A phenylalanine on one of the target's helices offered a broad ring for packing, and the framework, CDR1 and CDR3 of the starting nanobody (VHH) all converged on it. The target was a HEPN domain-containing protein, possibly represented by just one domain. Every structure and binding effect described here came from computation, not from experiment.

Target sequence: MNHHDEASLRSAISRAYYGVFCISRNKKDFKNYKLKKGENIHRIIINKYKNSHDNNEKIVGKYLDDLRRNRNYSDYDEDKTIDFELAQRVLIKTKKILDNLGIKL

Starting nanobody: QVQLQESGGGLVQAGGSLRLSCAASGGTLSGFPMGWFRQAPGKEREFVAASSWSGGSTYYADSVRGRFTISRDNAKNTVYLEMNSLKPEDTAVYYCAAAIGFIGFLRRPENIAFWGQGTQVTVSS

Here is the predicted structure of the unmutated complex.
């Protein structure tokens, strides 16, 4: 993969996380939530799902957390390969999140 | 590397029809939402049509609704755009696209993971 293809793919992977994160946040009515000092909205939303009594929401939280950690390593680890296999893994996790949020694919 | 290749473009008179194909190679895209964008000279690339990974959901730009039909054949790793009642305003380079996420991601070009090479469609009056 040349640098141009990798840049587009890296951007699409990052936007996939932010897209499903925003959908998940909106499902919890947190779109307009005002952050307090020291708060991280990603951590708040992910924990809200992971600590839910609803098994579907627990799954959402698990995959959001996994995508967030993978995105962070991808952004800071220049040795990590950004390729089609990573794109497929991200796609599977985003589909799992959307399925467990009840959003039709 | 996954590559998308469009075909079926060309010159057609207003009112005519064309069928575009987009074949994927180097990997299967059966799990990806797929769609079409177009770009006229001097304009930004704009959304045309989208299909969910299964083909069960479709979405169209208002300017093409009722005239264009997107479909896909996942066994052939191919997406189609049937264009009917073509107008000179449809003249553009048409690009096949795949996104990571759900069908709604195809509305914005920044969400596109894989772009095709483009095929020219020219509609003469």
């Amino acid at each position: 993969m040349n640098h141009h293809d990798e840049a587009s793919l890296r951007s699409a992977i990052s936007r996939a996380y932010y897209g499903v994160f925003c959908i998940s946040r909106n499902k919890k009515d947190f779109k307009n939530y005002k952050l307090k000092k020291g708060e991280n909205i990603h951590r708040i939303i992910i924990n809200k799902y992971k600590n839910s009594h609803d098994n579907n929401e627990k799954i959402v939280g698990k995959y959001l957390d996994d995508l967030r950690r993978n995105r962070n390593y991808s952004d800071y680890d220049e040795d990590k390969t950004i390729d089609f296999e990573l794109a497929q893994r991200v796609l599977i996790k985003t589909k799992k999140i959307l399925d467990n949020l009840g959003i039709k694919l | 590397q996954v590559q998308l290749q469009e075909s079926g473009g060309g010159l057609v008179q207003a009112g005519g029809s064309l069928r575009l194909s987009c074949a994927a190679s180097g990997g299967t895209l059966s799990g990806f939402p797929m769609g079409w964008f177009r770009q006229a000279p001097g304009k930004e690339r704009e959304f045309v049509a989208a299909s969910s990974w299964s083909g069960g959901s479709t979405y169209y730009a208002d300017s093409v609704r009722g005239r264009f039909t997107i479909s896909r054949d996942n066994a052939k790793n191919t997406v189609y755009l049937e264009m009917n009642s073509l107008k000179p305003e449809d003249t553009a380079v048409y690009y096949c696209a795949a996104a990571i996420g759900f069908i709604g991601f195809l509305r914005r070009p920044e969400n596109i993971a894989f772009w095709g090479q483009g095929t020219q469609v020219t509609v003469s009056s």

That ring was target Phe84, part of a largely hydrophobic helical surface bordered by Arg15 and Lys95. Numbering ran sequentially along each chain, with no antibody scheme. A script chose the swaps, and each variant was built on and compared with the best design so far, called the template. Swapped residues always belonged to the binder, and the residues they touched to the target.

The first variant, p.Ser52Pro, replaced a CDR2 serine that grazed target Leu105. Weaker binding was computed, and the model could no longer place the binder reliably. So faint a contact explained little; proline may instead have strained the backbone.

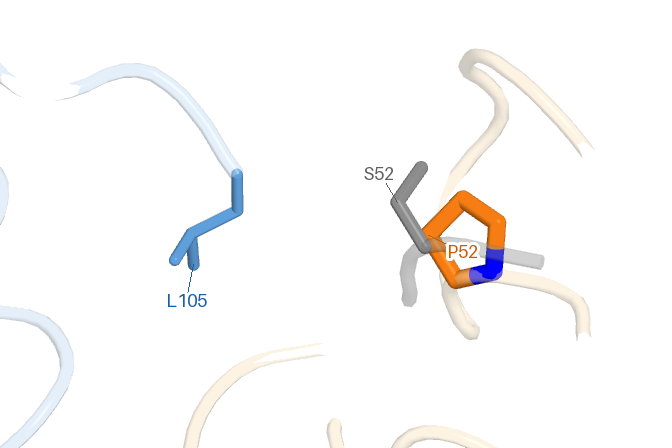
The p.Ser52Pro swap near target Leu105, with the old side chain gray, the new one orange and target residues blue. Throughout, dashed lines are the polar contacts of just the one model drawn; the text counts only contacts that most of the models share.

In p.Gly31Asn/p.Glu110Gln, the CDR1 glycine had brushed Leu91 and the CDR3 glutamate had rested on Arg15. The predicted result was a loss relative to the template, with no dependable pose. Removing a negative charge beside arginine could have mattered, as could giving up glycine's flexibility.

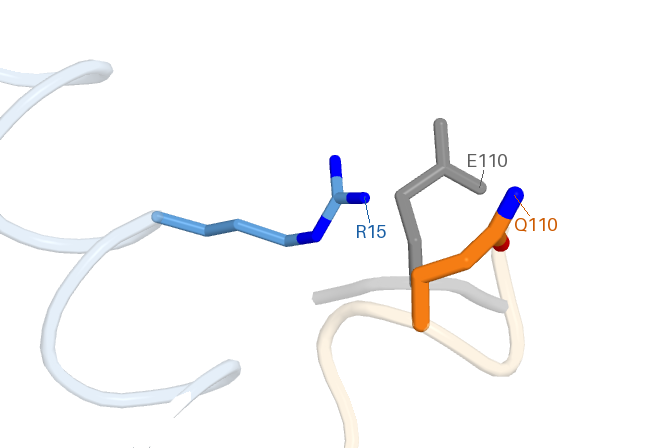
The p.Glu110Gln swap beside target Arg15.

The CDR1 pair p.Leu29Lys/p.Gly31Ala changed a leucine lying against Phe84 and the glycine near Leu91. The template was expected to remain the better binder, and the variant's position was uncertain. Lysine plausibly made a poor substitute in a greasy contact, although the alanine could have contributed.

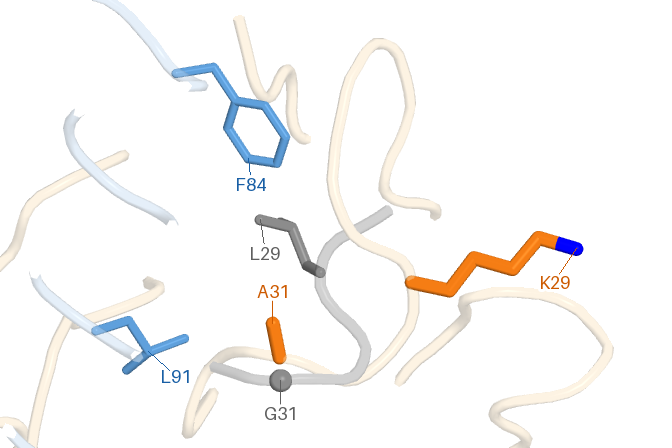
The p.Leu29Lys/p.Gly31Ala swaps overlaid on the template pose, with target Phe84 and Leu91.

With p.Gly31Met/p.Phe32Tyr, that glycine changed along with its neighbor, whose ring contacted Phe84, Ala87, Gln88 and Leu91. Modelled recognition of the target was poorer, and no clear binding mode emerged. Either methionine's bulk or tyrosine's hydroxyl may have been hard to accommodate.

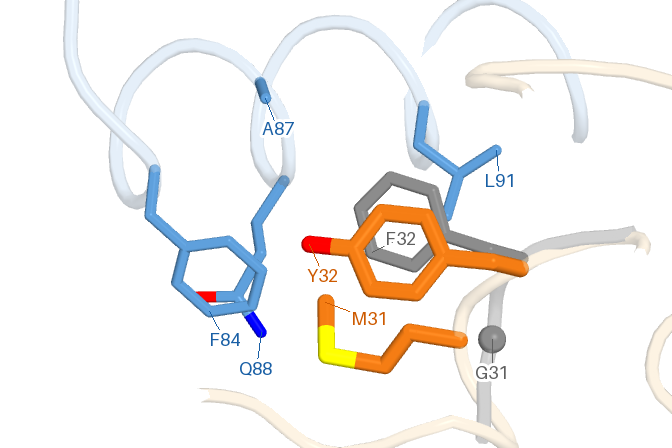
The p.Gly31Met/p.Phe32Tyr swaps overlaid on the template pose, with target Phe84, Ala87, Gln88 and Leu91.

Next, p.Gly27Ser/p.Phe32Leu altered the same ring and a CDR1 glycine at the fringe of Phe84. Binding was computed to weaken, leaving the new contacts undefined. Leucine perhaps covered less of the patch than a flat ring did, but the serine was not tested separately.

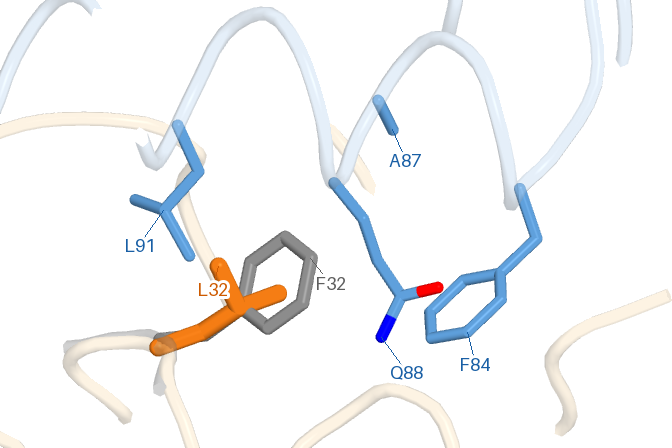
The p.Phe32Leu swap overlaid on the template pose, with target Phe84, Ala87, Gln88 and Leu91.

The variant p.Phe32Leu/p.Phe114Val exchanged that CDR1 ring and a CDR3 ring seated on Leu9, Phe84 and Ala87. The prediction was a loss against the template, without a trustworthy pose. Shrinking both side chains probably left the area around Phe84 underpacked.

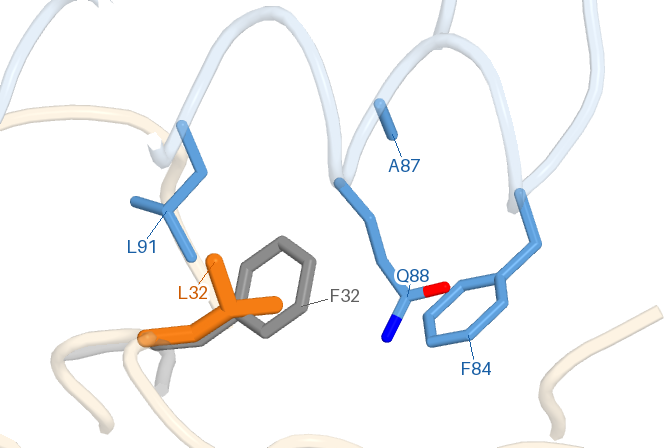
The p.Phe32Leu swap overlaid on the template pose, near target Phe84 and Leu91.

In p.Trp53Phe/p.Phe105Leu, the CDR2 tryptophan had leaned on Lys95 and the CDR3 phenylalanine on Ala16. The variant was predicted to outperform the template, and it took over that role. Phe53 kept the Lys95 contact, while binder Leu105 only skimmed Arg15 and Ala16. Binder Phe102, already on Leu98, now reached Gly19 and Val20, and binder Asn111 met Arg15. Smaller side chains may have let the loops settle closer, though neither swap could be credited alone.

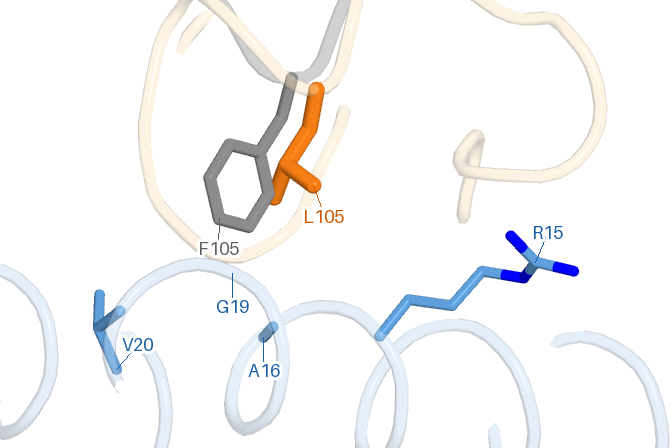
The p.Phe105Leu swap with target Arg15, Ala16, Gly19 and Val20.

The pair p.Leu29Phe/p.Gly101Ala changed the leucine on Phe84 and a CDR3 glycine in faint contact with Leu91 and Thr94. Modelled recognition improved, and both swaps entered the template. Phe29 stayed on Phe84 and Ala101 packed against Thr94, although binder Phe53 slipped off Lys95. Ring-to-ring packing, a methyl group filling a small gap, or both could have accounted for the gain.

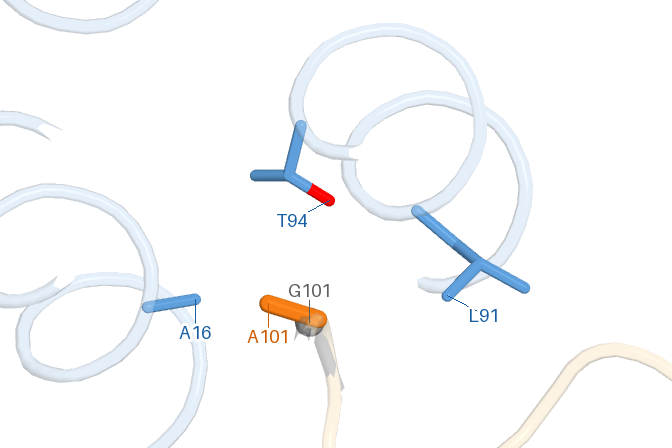
The p.Gly101Ala swap with target Ala16, Leu91 and Thr94.

Then p.Phe29Met/p.Gly31Arg replaced the new ring on Phe84 and the glycine by Leu91. Much weaker binding was computed, with no settled placement. A large charged side chain probably suited that hydrophobic edge poorly, and the lost ring may have added to the cost.

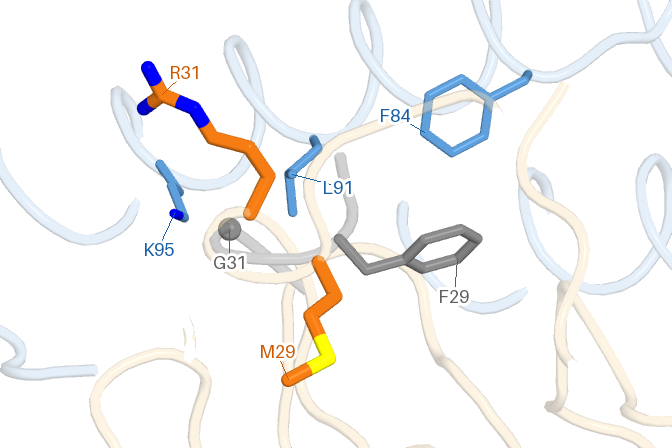
The p.Phe29Met/p.Gly31Arg swaps overlaid on the template pose, with target Phe84, Leu91 and Lys95.

Both swaps in p.Ile100Arg/p.Phe102Leu lay in CDR3. Ile100 had nestled among Ala12, Ile13, Ala16, Ala87, Val90 and Leu91, while Phe102 had covered Gly19, Val20, Ile23 and Leu98. A large loss was predicted, and the pose became unreliable. Burying arginine in a nonpolar pocket was a likely cost, possibly compounded by the smaller leucine.

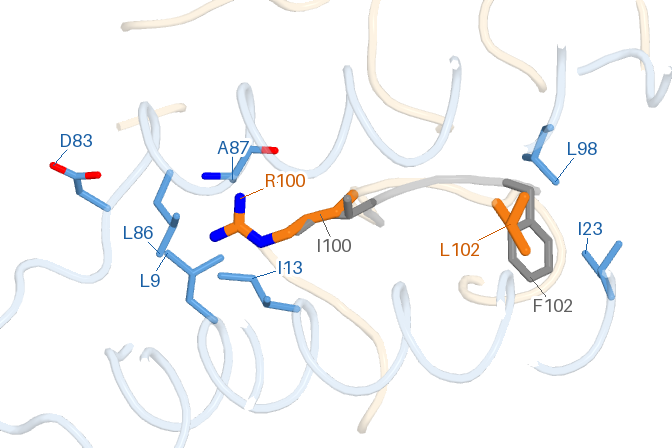
The p.Ile100Arg/p.Phe102Leu swaps overlaid on the template pose, with target Ile13, Ile23, Ala87 and Leu98.

For p.Phe53Leu/p.Ala101Met, the outgoing ring lay against target Leu105 in this template, and the alanine against Thr94. The template was expected to be by far the better binder, and the variant found no convincing pose. Methionine may have overfilled a space that suited a methyl group, though the CDR2 swap could have shared responsibility.

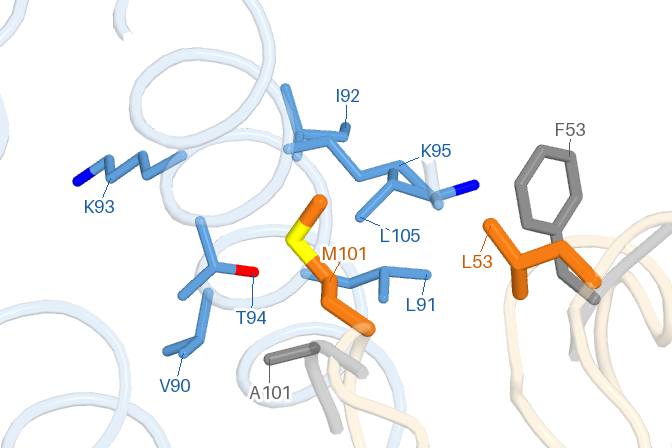
The p.Phe53Leu/p.Ala101Met swaps overlaid on the template pose, with target Thr94, Lys95 and Leu105.

The variant p.Gly31Tyr/p.Phe114Leu changed the glycine near Leu91 and the ring then touching His4, Leu9, Phe84 and Ala87. Predicted recognition was far poorer, and the contacts could not be assigned. Crowding in CDR1 and thinner packing in CDR3 were both plausible causes.

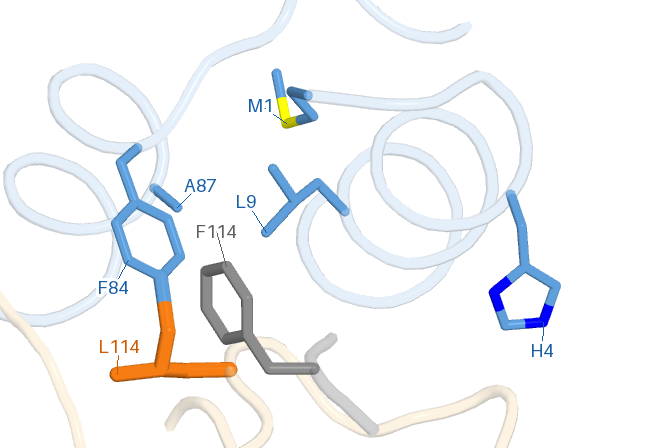
The p.Phe114Leu swap with target His4, Leu9, Phe84 and Ala87.

The single swap p.Ile100Leu exchanged the isoleucine in the pocket between Ile13 and Val90 for its isomer. Tighter binding was computed, making this the new template. Leu100 retained Ala12, Ile13, Ala87 and Val90, gave up Ala16 and Leu91, and made a backbone hydrogen bond to Thr94. Binder Phe53 regained Lys95, while binder Phe32 left Ala87. Moving the branch point away from the backbone may have let the loop form that bond while keeping the pocket hydrophobic.

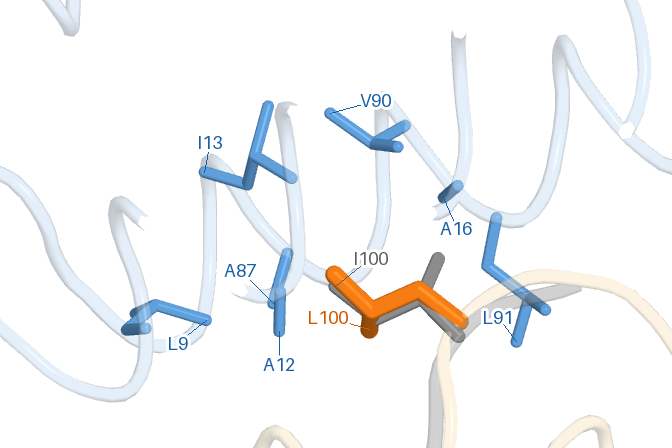
The p.Ile100Leu swap among target Ala12, Ile13, Ala87 and Val90.

With p.Phe102Tyr, a hydroxyl was added to the ring covering Gly19, Val20, Ile23 and Leu98. The predicted result was near parity, so the template stayed. Tyrosine kept the same partners, suggesting that the ring did the work and the hydroxyl was merely tolerated.

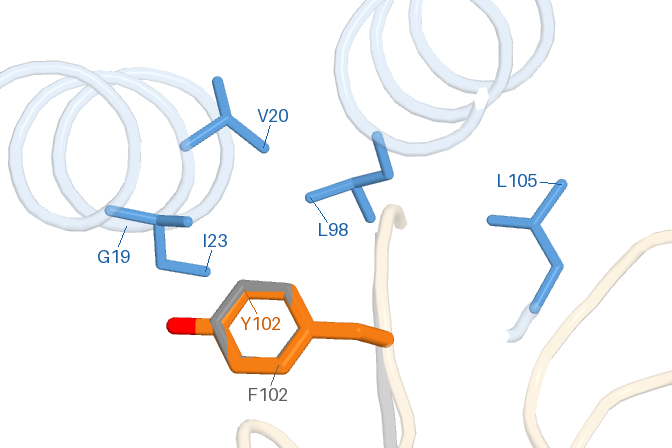
The p.Phe102Tyr swap with target Gly19, Val20, Ile23 and Leu98.

In p.Ser57Ile/p.Leu100Lys, the CDR2 serine had just reached target Leu105, and the leucine had filled the pocket by Ile13 and Val90. The template was expected to bind far better, and the variant's orientation was unresolved. As with arginine, burying a charge at position 100 seemed the likeliest problem, though neither charged swap was tested alone.

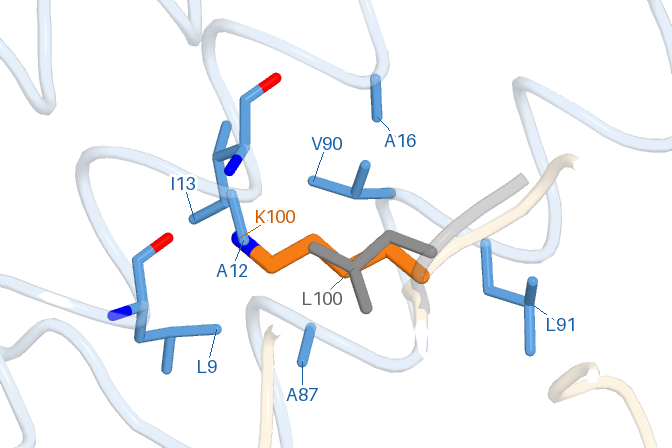
The p.Leu100Lys swap overlaid on the template pose, with target Ala12, Ile13, Ala87 and Val90.

The swap p.Phe114Tyr added a hydroxyl to the ring on Leu9, Phe84 and Ala87. Modelled recognition was much poorer, with no credible pose. Unlike position 102, this site apparently lacked room or a polar partner for the hydroxyl. Since valine and leucine had also appeared in losing pairs, the fit here may have depended on phenylalanine's particular shape.

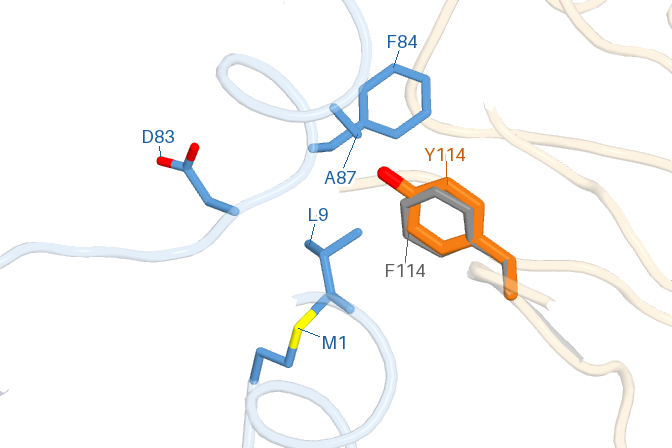
The p.Phe114Tyr swap overlaid on the template pose, with target Leu9, Phe84 and Ala87.

In CDR2, p.Ser54Asn replaced a serine with no lasting target contact. Computed binding was essentially unaltered, and the template was kept. Asparagine also stayed clear of the target, which probably explained the indifference, although binder Phe53 lost its Lys95 contact.

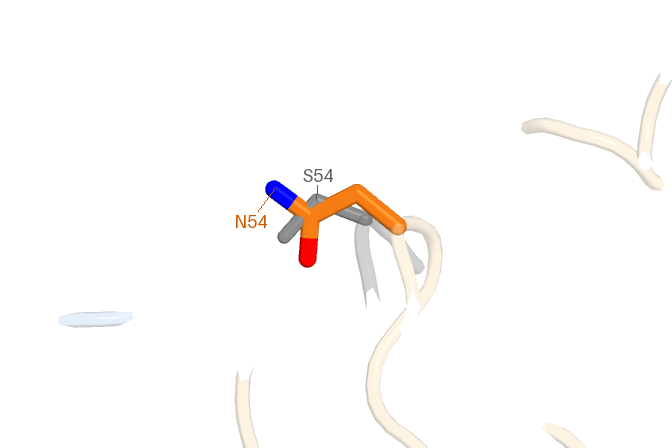
The p.Ser54Asn swap, with no target residue close enough to be drawn.

The swap p.Phe102Ile put a branched side chain in place of the ring on Gly19, Val20, Ile23 and Leu98. The prediction was a large loss relative to the template. Isoleucine held Ile23 and Leu98 but missed Gly19 and Val20, and binder Ala101 picked up Ala16. Hydrophobicity alone seemed insufficient: spanning the shallow surface over glycine probably took an aromatic ring.

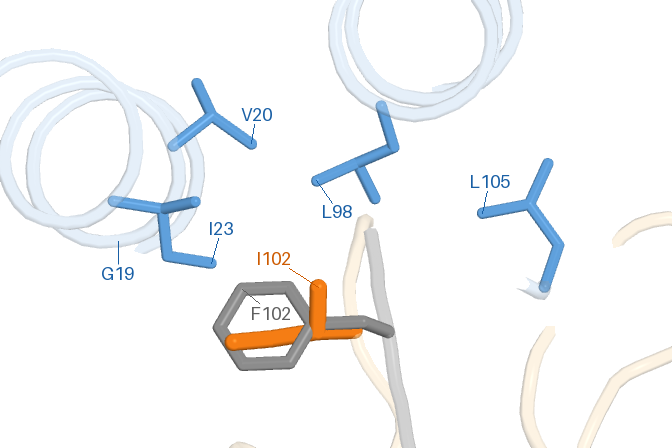
The p.Phe102Ile swap with target Gly19, Val20, Ile23 and Leu98.

The best design overall was therefore p.Leu29Phe/p.Trp53Phe/p.Ile100Leu/p.Gly101Ala/p.Phe105Leu. It was predicted to bind far better than the starting nanobody, with moderate confidence in the modelled interface.

Final nanobody: QVQLQESGGGLVQAGGSLRLSCAASGGTFSGFPMGWFRQAPGKEREFVAASSFSGGSTYYADSVRGRFTISRDNAKNTVYLEMNSLKPEDTAVYYCAAALAFIGLLRRPENIAFWGQGTQVTVSS

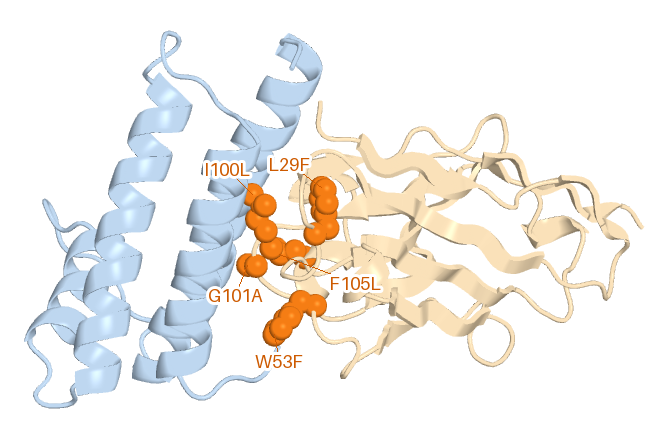
The whole final complex, with the target pale blue, the binder pale orange and side chains that differ from the start as orange spheres.

Taken together, the predictions favored closely fitted hydrophobic side chains, mostly from CDR3. They preferred leucine at binder position 100, in the pocket of target Ala12, Ile13, Ala87 and Val90, with a backbone hydrogen bond to Thr94. Position 102 needed phenylalanine or tyrosine across target Gly19, Val20, Ile23 and Leu98, and position 114 called for phenylalanine against target Leu9, Phe84 and Ala87.

Evidence from paired swaps was less direct. It favored binder Phe29 and Phe32 around target Phe84, a small alanine at 101, and the reduced bulk of binder Phe53 and Leu105. Binder Glu110 and Asn111 covered target Arg15. The predictions argued against proline at 52, isoleucine at 102 and tyrosine at 114. More tentatively, they discouraged charge at 29 or 100, a long side chain at 101, and replacing binder Gly31, which was changed only in pairs and always with a predicted loss.